Researcher: The target is ribosome-binding factor A from the Parcubacteria group.

Target sequence: MATLRRIERINQLVREEVTKIIDRELEFPDGTLVTITRVAASLDALHANVYFSALGMTAEDALAELEKNIYHIQQMVNRRLRMRPVPKIRFAPDVEEENRERVERSLAAAKREDEGKL

Starting minibinder: DEEKEKLKRTLNKKLRMNRLELKAKKQVVKEFIAAGAKSEKDKKSIASLEDWIEIVSQDIGRLEEQLAELS

Every structure and binding effect here is computed rather than measured.

The first trial is T10R, in the binder's first helix, where threonine touches and hydrogen-bonds to the target's E27. Is it positive, negative or null for affinity?

Modeller: Positive, by prediction. Arginine forms a salt bridge with E27 and reaches the target's R24, hydrogen-bonding to its backbone. Its length and charge probably suit this acidic loop. T10R enters the parent sequence, against which the next trial is judged.

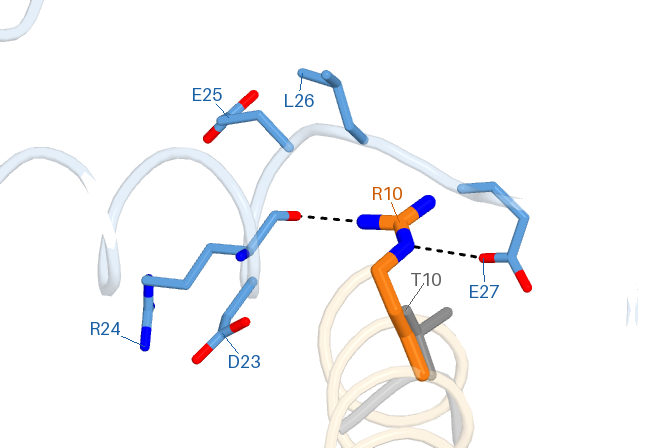
T10R beside target residues D23 to E27, with the old side chain gray, the new one orange and the target's residues blue. In every panel, a dashed line is a polar contact in that particular model; some don't hold up in repeat predictions, and the text doesn't count them.

Researcher: In the second helix, S45 now hydrogen-bonds to the target's N99. Is S45A a gain or a loss?

Modeller: Seemingly a wash in the predictions. Alanine lacks the hydroxyl and only grazes N99, suggesting that the bond contributes little. Serine stays.

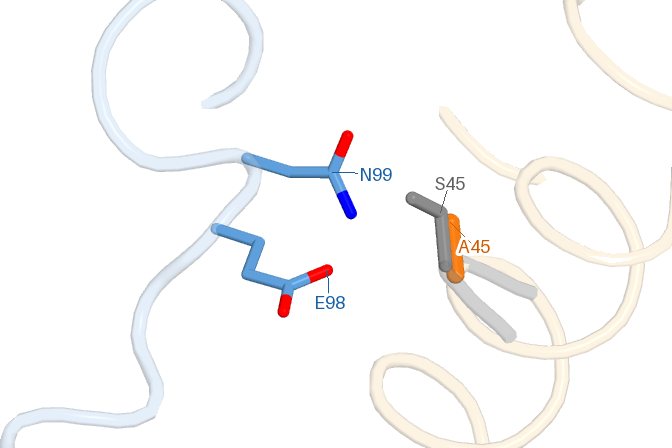
S45A with the target's E98 and N99.

Researcher: V28, in the first helix, rests against the target's R102 and V103. Does V28E give the target a stronger partner?

Modeller: No, a far weaker one is predicted. The variant has no reliable placement on the target, so its contacts are unknown. Burying a charge against V103 may cost more than pairing with R102 could repay. Valine stays.

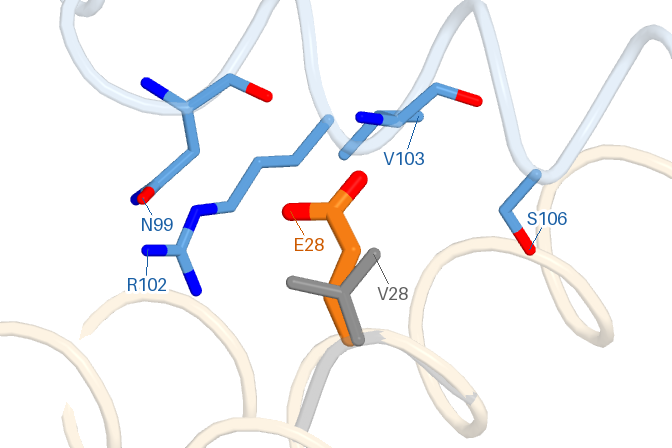
V28E laid onto the earlier design's pose, with the target's N99, R102, V103 and S106.

Researcher: Next is F32W/S48T/L49N. On the target, F32 touches R102, S48 hydrogen-bonds to E96, and L49 meets N99. Briefly, what happens to binding?

Modeller: No appreciable predicted effect. Tryptophan covers both N99 and R102, threonine touches E96 without the hydrogen bond, and asparagine only brushes N99 and V103. Small gains and losses may cancel. None is kept.

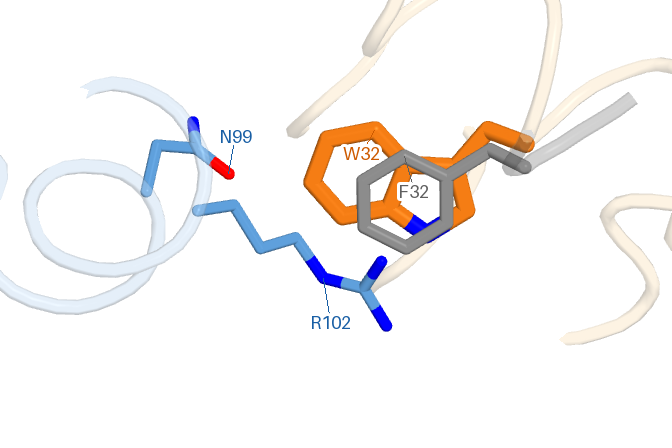
F32W with the target's N99 and R102.

Researcher: Is L7F/K14R/K23E an upgrade? L7 lies against the target's R24, K14 touches its D23 and bonds to its L26 backbone, and K23 pairs with its E113.

Modeller: No, a predicted downgrade, so it is dropped. Phenylalanine still meets R24, and the new arginine adds a salt bridge to D23 and a bond to the target's I22 backbone. Glutamate, however, loses the E113 pairing. That charge reversal is a plausible cause, though the trial doesn't isolate it.

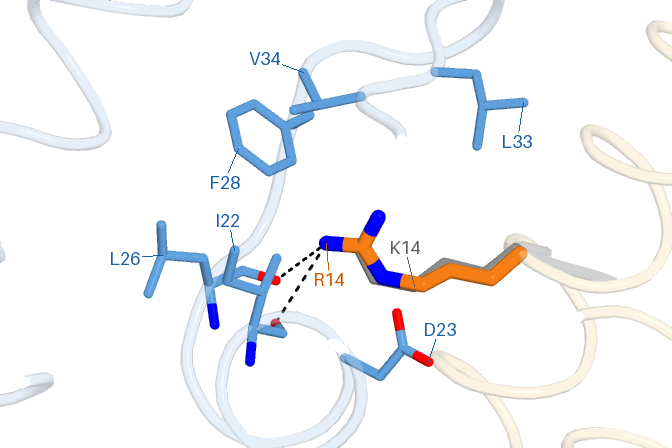
K14R with the target's I22, D23, L26, F28, L33 and V34.

Researcher: R62, in the second helix, forms a salt bridge with the target's E16, touches its K20 and sits near its R15. How does R62L rate for affinity?

Modeller: Positive, most likely. Leucine settles against the target's E16, T19 and K20. Removing a positive charge near R15 and adding nonpolar contact apparently outweigh the lost salt bridge. R62L joins the parent sequence.

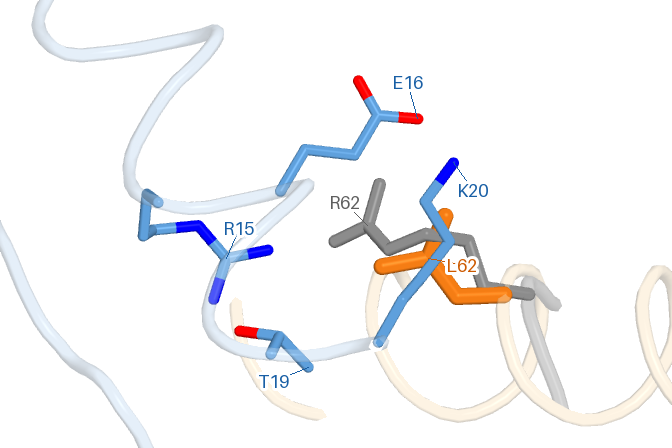
R62L with the target's R15, E16, T19 and K20.

Researcher: Is N18K/E21V/S45A a gain or a loss? N18 touches the target's L33, E21 lies against its L33 and L55, and S45 now hydrogen-bonds to its E98.

Modeller: A large predicted gain, and all three are carried forward. Lysine keeps the L33 contact and adds a salt bridge to the target's D23. Valine nestles among the target's L33, L55 and L107, a greasy patch that should suit it better than a carboxylate. Alanine gives up the hydrogen bond. Since S45A alone was neutral earlier, the other two probably account for the gain, in unknown shares.

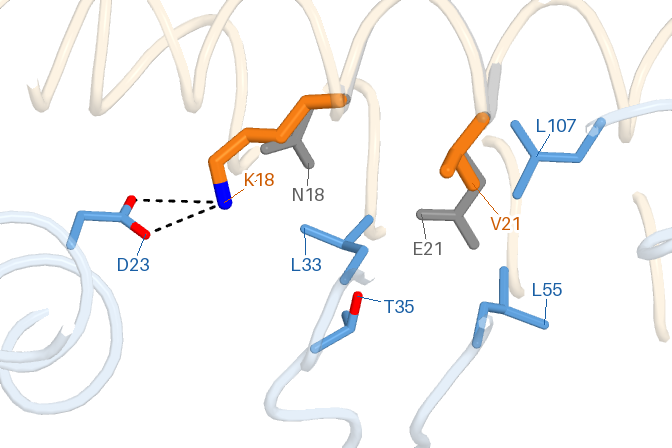
E21V and N18K with the target's D23, L33, T35, L55 and L107.

Researcher: Does K25R/V28F/Q58E make a stronger partner? K25 touches the target's V103, V28 its R102 and V103, and Q58 hydrogen-bonds to its R15.

Modeller: No, an equivalent one in the model, though the binder shifts position. Arginine meets the target's L55 and pairs with E104, but sits near the like charge of R100. Phenylalanine contacts V103, E104 and L107, while glutamate pairs with R15 and bonds to Q12. The binder's R16 loses its salt bridge to the target's D114, so the shift seems to trade contacts evenly. The parent sequence stands.

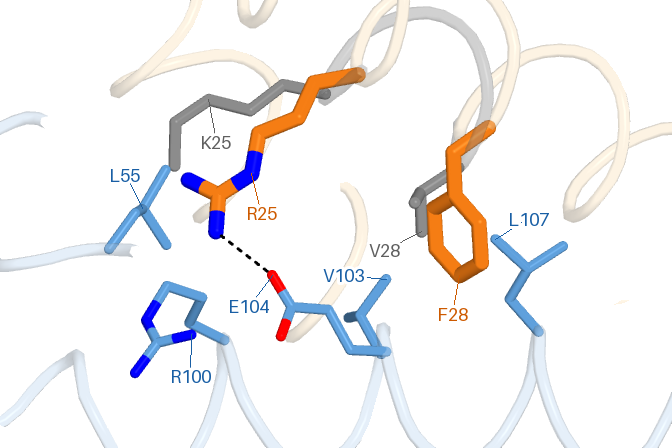
K25R and V28F, with the old binder laid onto the new pose, beside the target's L55, R100, V103, E104 and L107.

Researcher: The binder's L20 leans on the target's A110, K111 and D114. L20I and binding?

Modeller: No real effect is expected. Isoleucine reaches the same residues, so this spot seems to accept either branching pattern. Leucine stays.

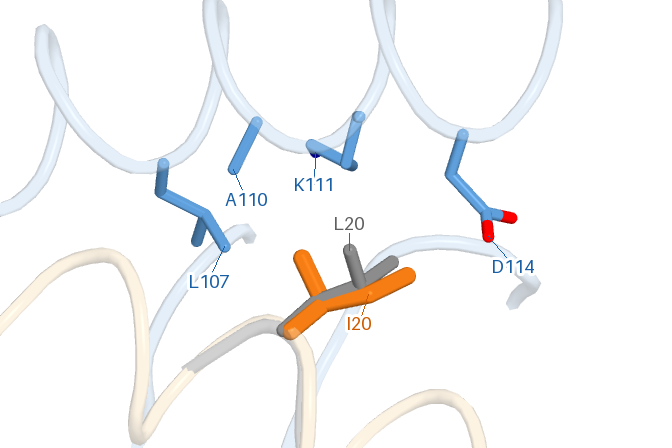
L20I with the target's L107, A110, K111 and D114.

Researcher: V21 sits among the target's L33, L55 and L107. Is V21L an upgrade?

Modeller: No, a computed downgrade. Leucine keeps L33 and L55 but loses L107, as does the binder's M17. The longer side chain may hold the helix away from that part of the patch, so size appears to matter along with hydrophobicity. Valine stays.

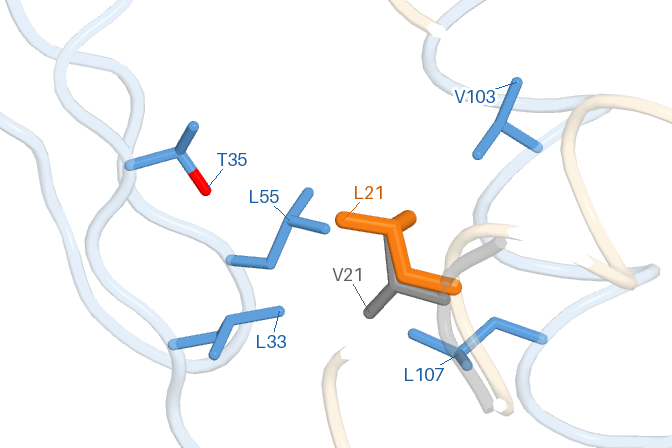
V21L with the target's L33, T35, L55, V103 and L107.

Researcher: Rate K23L/L49E/L63F. The binder's K23 pairs with the target's E113, close to its K117. L49 only skims the target's N99 and V103, and L63 its D23.

Modeller: Strongly negative, by prediction, and none is kept. Glutamate hydrogen-bonds to N99 and phenylalanine rests on D23, but leucine at 23 finds no lasting contact. The binder's E31 also loses its salt bridge to the target's R102. Losing the E113 pairing is again a suspect, though other substitutions accompany it both times.

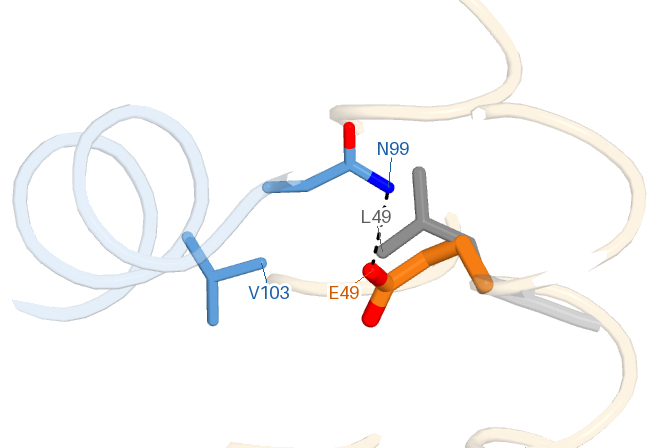
L49E with the target's N99 and V103.

Researcher: F32 now lies against the target's N99 and R102. Is F32Y a gain or a loss?

Modeller: Seemingly neither, in the model. Tyrosine keeps those contacts and hydrogen-bonds to both residues. Such bonds may do little more than replace bonds to water. Phenylalanine stays.

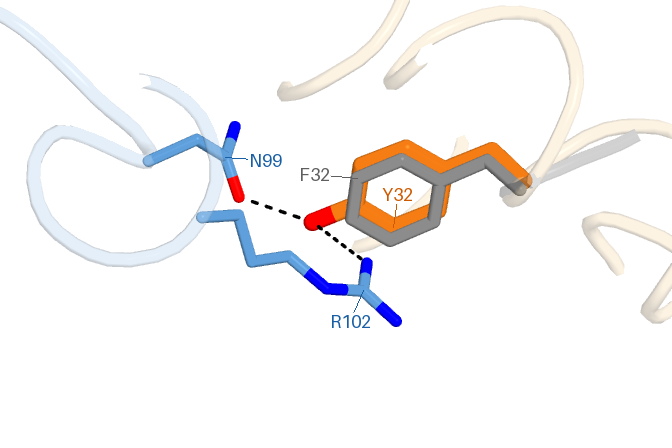
F32Y with the target's N99 and R102.

Researcher: K18 pairs with the target's D23 and touches its L33. Does K18R give a stronger partner?

Modeller: No, the predictions make it equivalent. Arginine does both jobs, suggesting that either long, positive side chain serves. Lysine stays.

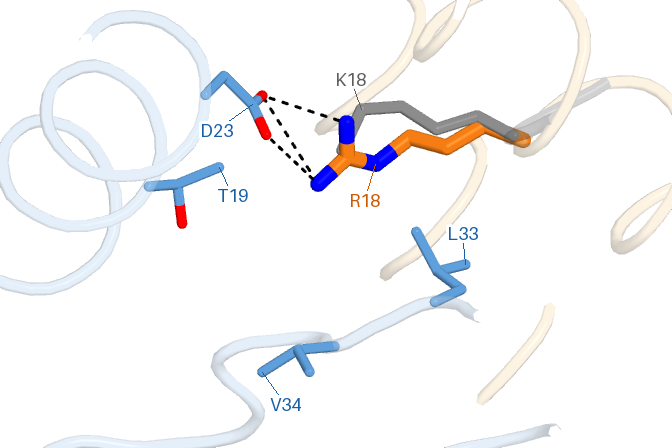
K18R with the target's T19, D23, L33 and V34.

Researcher: What does L11D/R16Q/E31D do to binding? L11 touches the target's D23 and R24, while R16 and E31 form salt bridges with its D114 and R102, respectively.

Modeller: It impairs predicted binding and is set aside. Aspartate at 11 pairs with R24 but gives up leucine's packing. Glutamine keeps only a hydrogen bond to D114, and the shorter acid at 31 loses hold of R102. The binder's L7 and Q66 also lose interactions with R24. The new pairing probably cannot cover these losses, but no single substitution can be blamed.

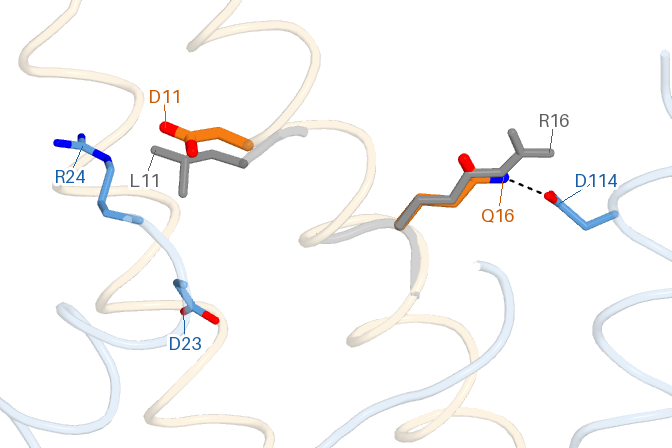
L11D and R16Q with the target's D23, R24 and D114.

Researcher: Q66, late in the second helix, touches the target's K20 and R24 and hydrogen-bonds to the latter. Is Q66M an upgrade?

Modeller: No, a sideways move by prediction. Methionine lies along both residues without the hydrogen bond, which therefore looks dispensable. Glutamine stays.

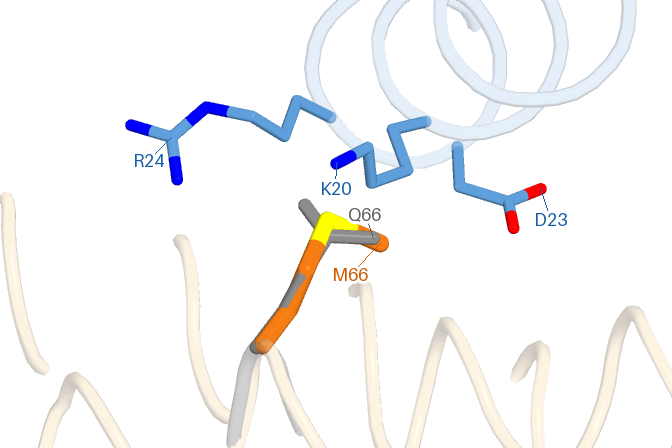
Q66M with the target's K20, D23 and R24.

Researcher: M17 contacts the target's G31, T32 and L107. How does M17I rate?

Modeller: Null, most likely. Isoleucine keeps G31 and trades the others for the target's L33, apparently an even exchange. Methionine stays.

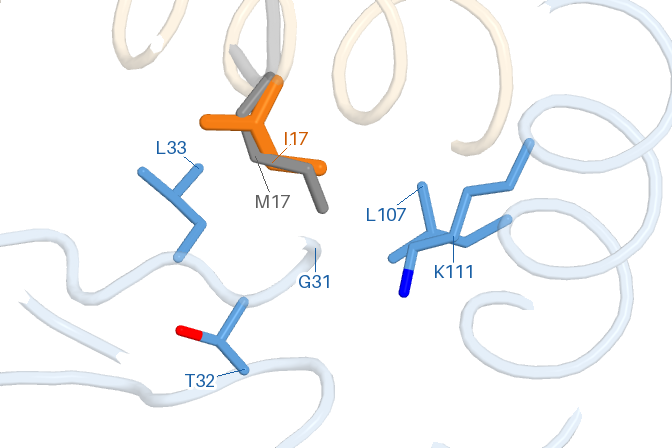
M17I with the target's G31, T32, L33, L107 and K111.

Researcher: V56, in the second helix, makes no consistent contact with the target. Is V56I a gain or a loss?

Modeller: A predicted wash. Isoleucine doesn't engage the target either, so the extra carbon presumably has nothing to add. Valine stays.

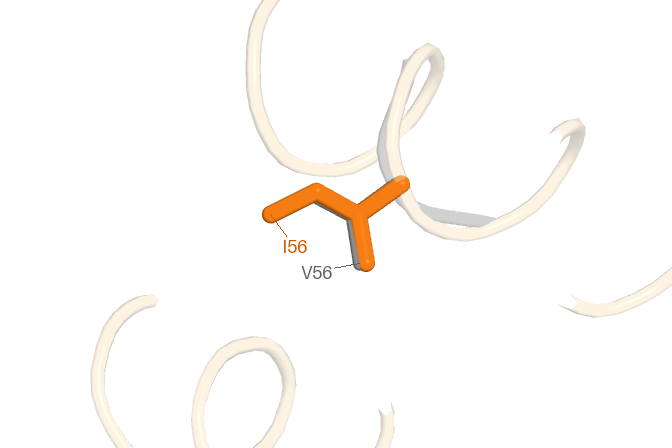
V56I, with no target residue close enough to be drawn.

Researcher: Does R10K/V28I/Q66R give a stronger partner? R10 engages the target's R24 and E27, V28 its R102 and V103, and Q66 its K20 and R24.

Modeller: No, a weaker one is expected. Lysine keeps the E27 salt bridge and the backbone bond but no longer lies against R24. Isoleucine adds contact with the target's S106. Arginine at 66 loses glutamine's contacts and brings a positive charge near R24. That repulsion could explain the result, although the other substitutions may contribute. The parent sequence stands.

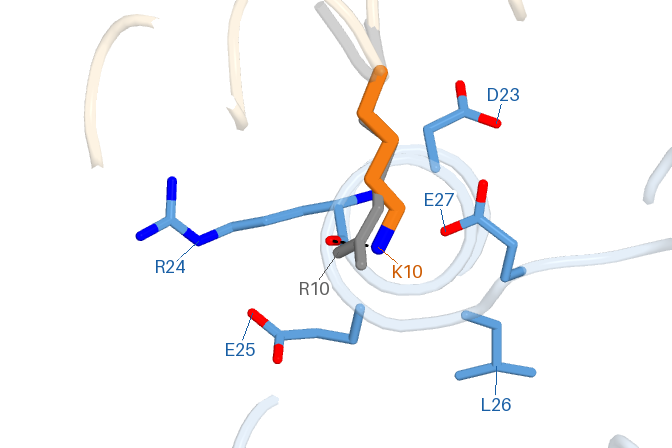
R10K with target residues D23 to E27.

Researcher: M17 still meets the target's G31, T32 and L107. M17H and binding?

Modeller: No clear effect is predicted. Histidine touches G31 and L107 and hydrogen-bonds to the T32 backbone. As with isoleucine, different contacts seem to serve equally well, and methionine stays.

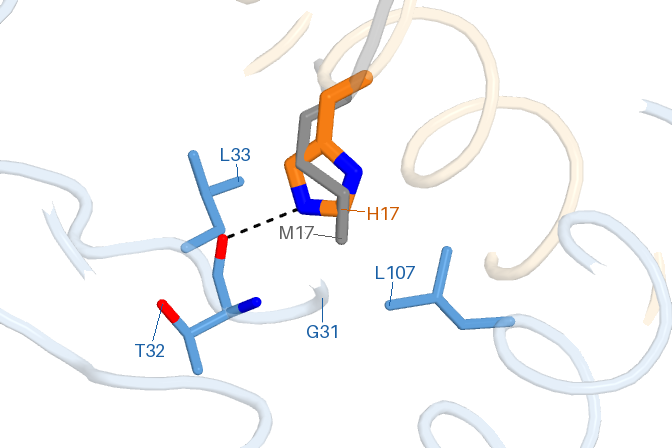
M17H with the target's G31, T32, L33 and L107.

Researcher: Which design comes out best overall?

Modeller: The one carrying T10R/N18K/E21V/S45A/R62L. It is predicted to bind far better than the start, and its interface is modelled with confidence.

Final sequence: DEEKEKLKRRLNKKLRMKRLVLKAKKQVVKEFIAAGAKSEKDKKAIASLEDWIEIVSQDIGLLEEQLAELS

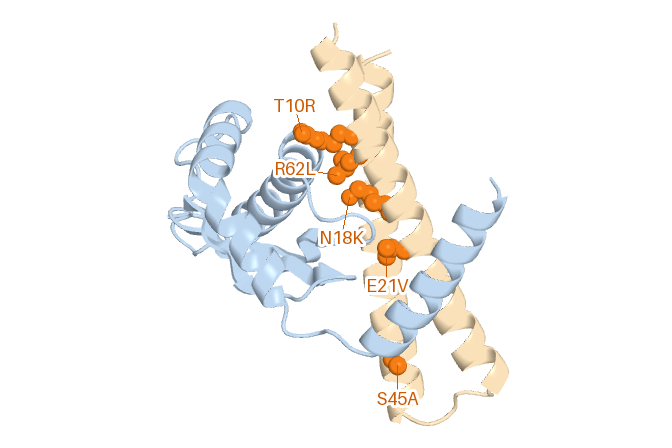
The whole final complex, with the target pale blue, the binder pale orange and the side chains that differ from the start as orange spheres.

Researcher: What does this target want from a binder?

Modeller: The predictions favor nonpolar contacts flanked by matched charges, mostly along the first helix. Binder position 21 does best with a compact valine against the target's L33, L55 and L107. Position 28 favors a nonpolar side chain by the target's V103, and position 20 takes leucine or isoleucine by its A110. On the second helix, leucine at 62 suits the target's E16, T19 and K20, while the untested W52 and I55 rest on its T37.

Around these, the predictions favor arginine at binder position 10 for the target's E27, and lysine or arginine at 18 for its D23. The binder's L11, R16, K23 and E31 look worth keeping, though that evidence comes only from combined substitutions. Binder positions 17, 32, 45 and 56 tolerate the alternatives tried.

The predictions argue against glutamate at 28, leucine at 21, and arginine at 62 near the target's R15. Less certainly, they disfavor glutamate at 21 and arginine at 66 near the target's R24. Extra hydrogen bonds alone, as with tyrosine at 32, bring no predicted benefit.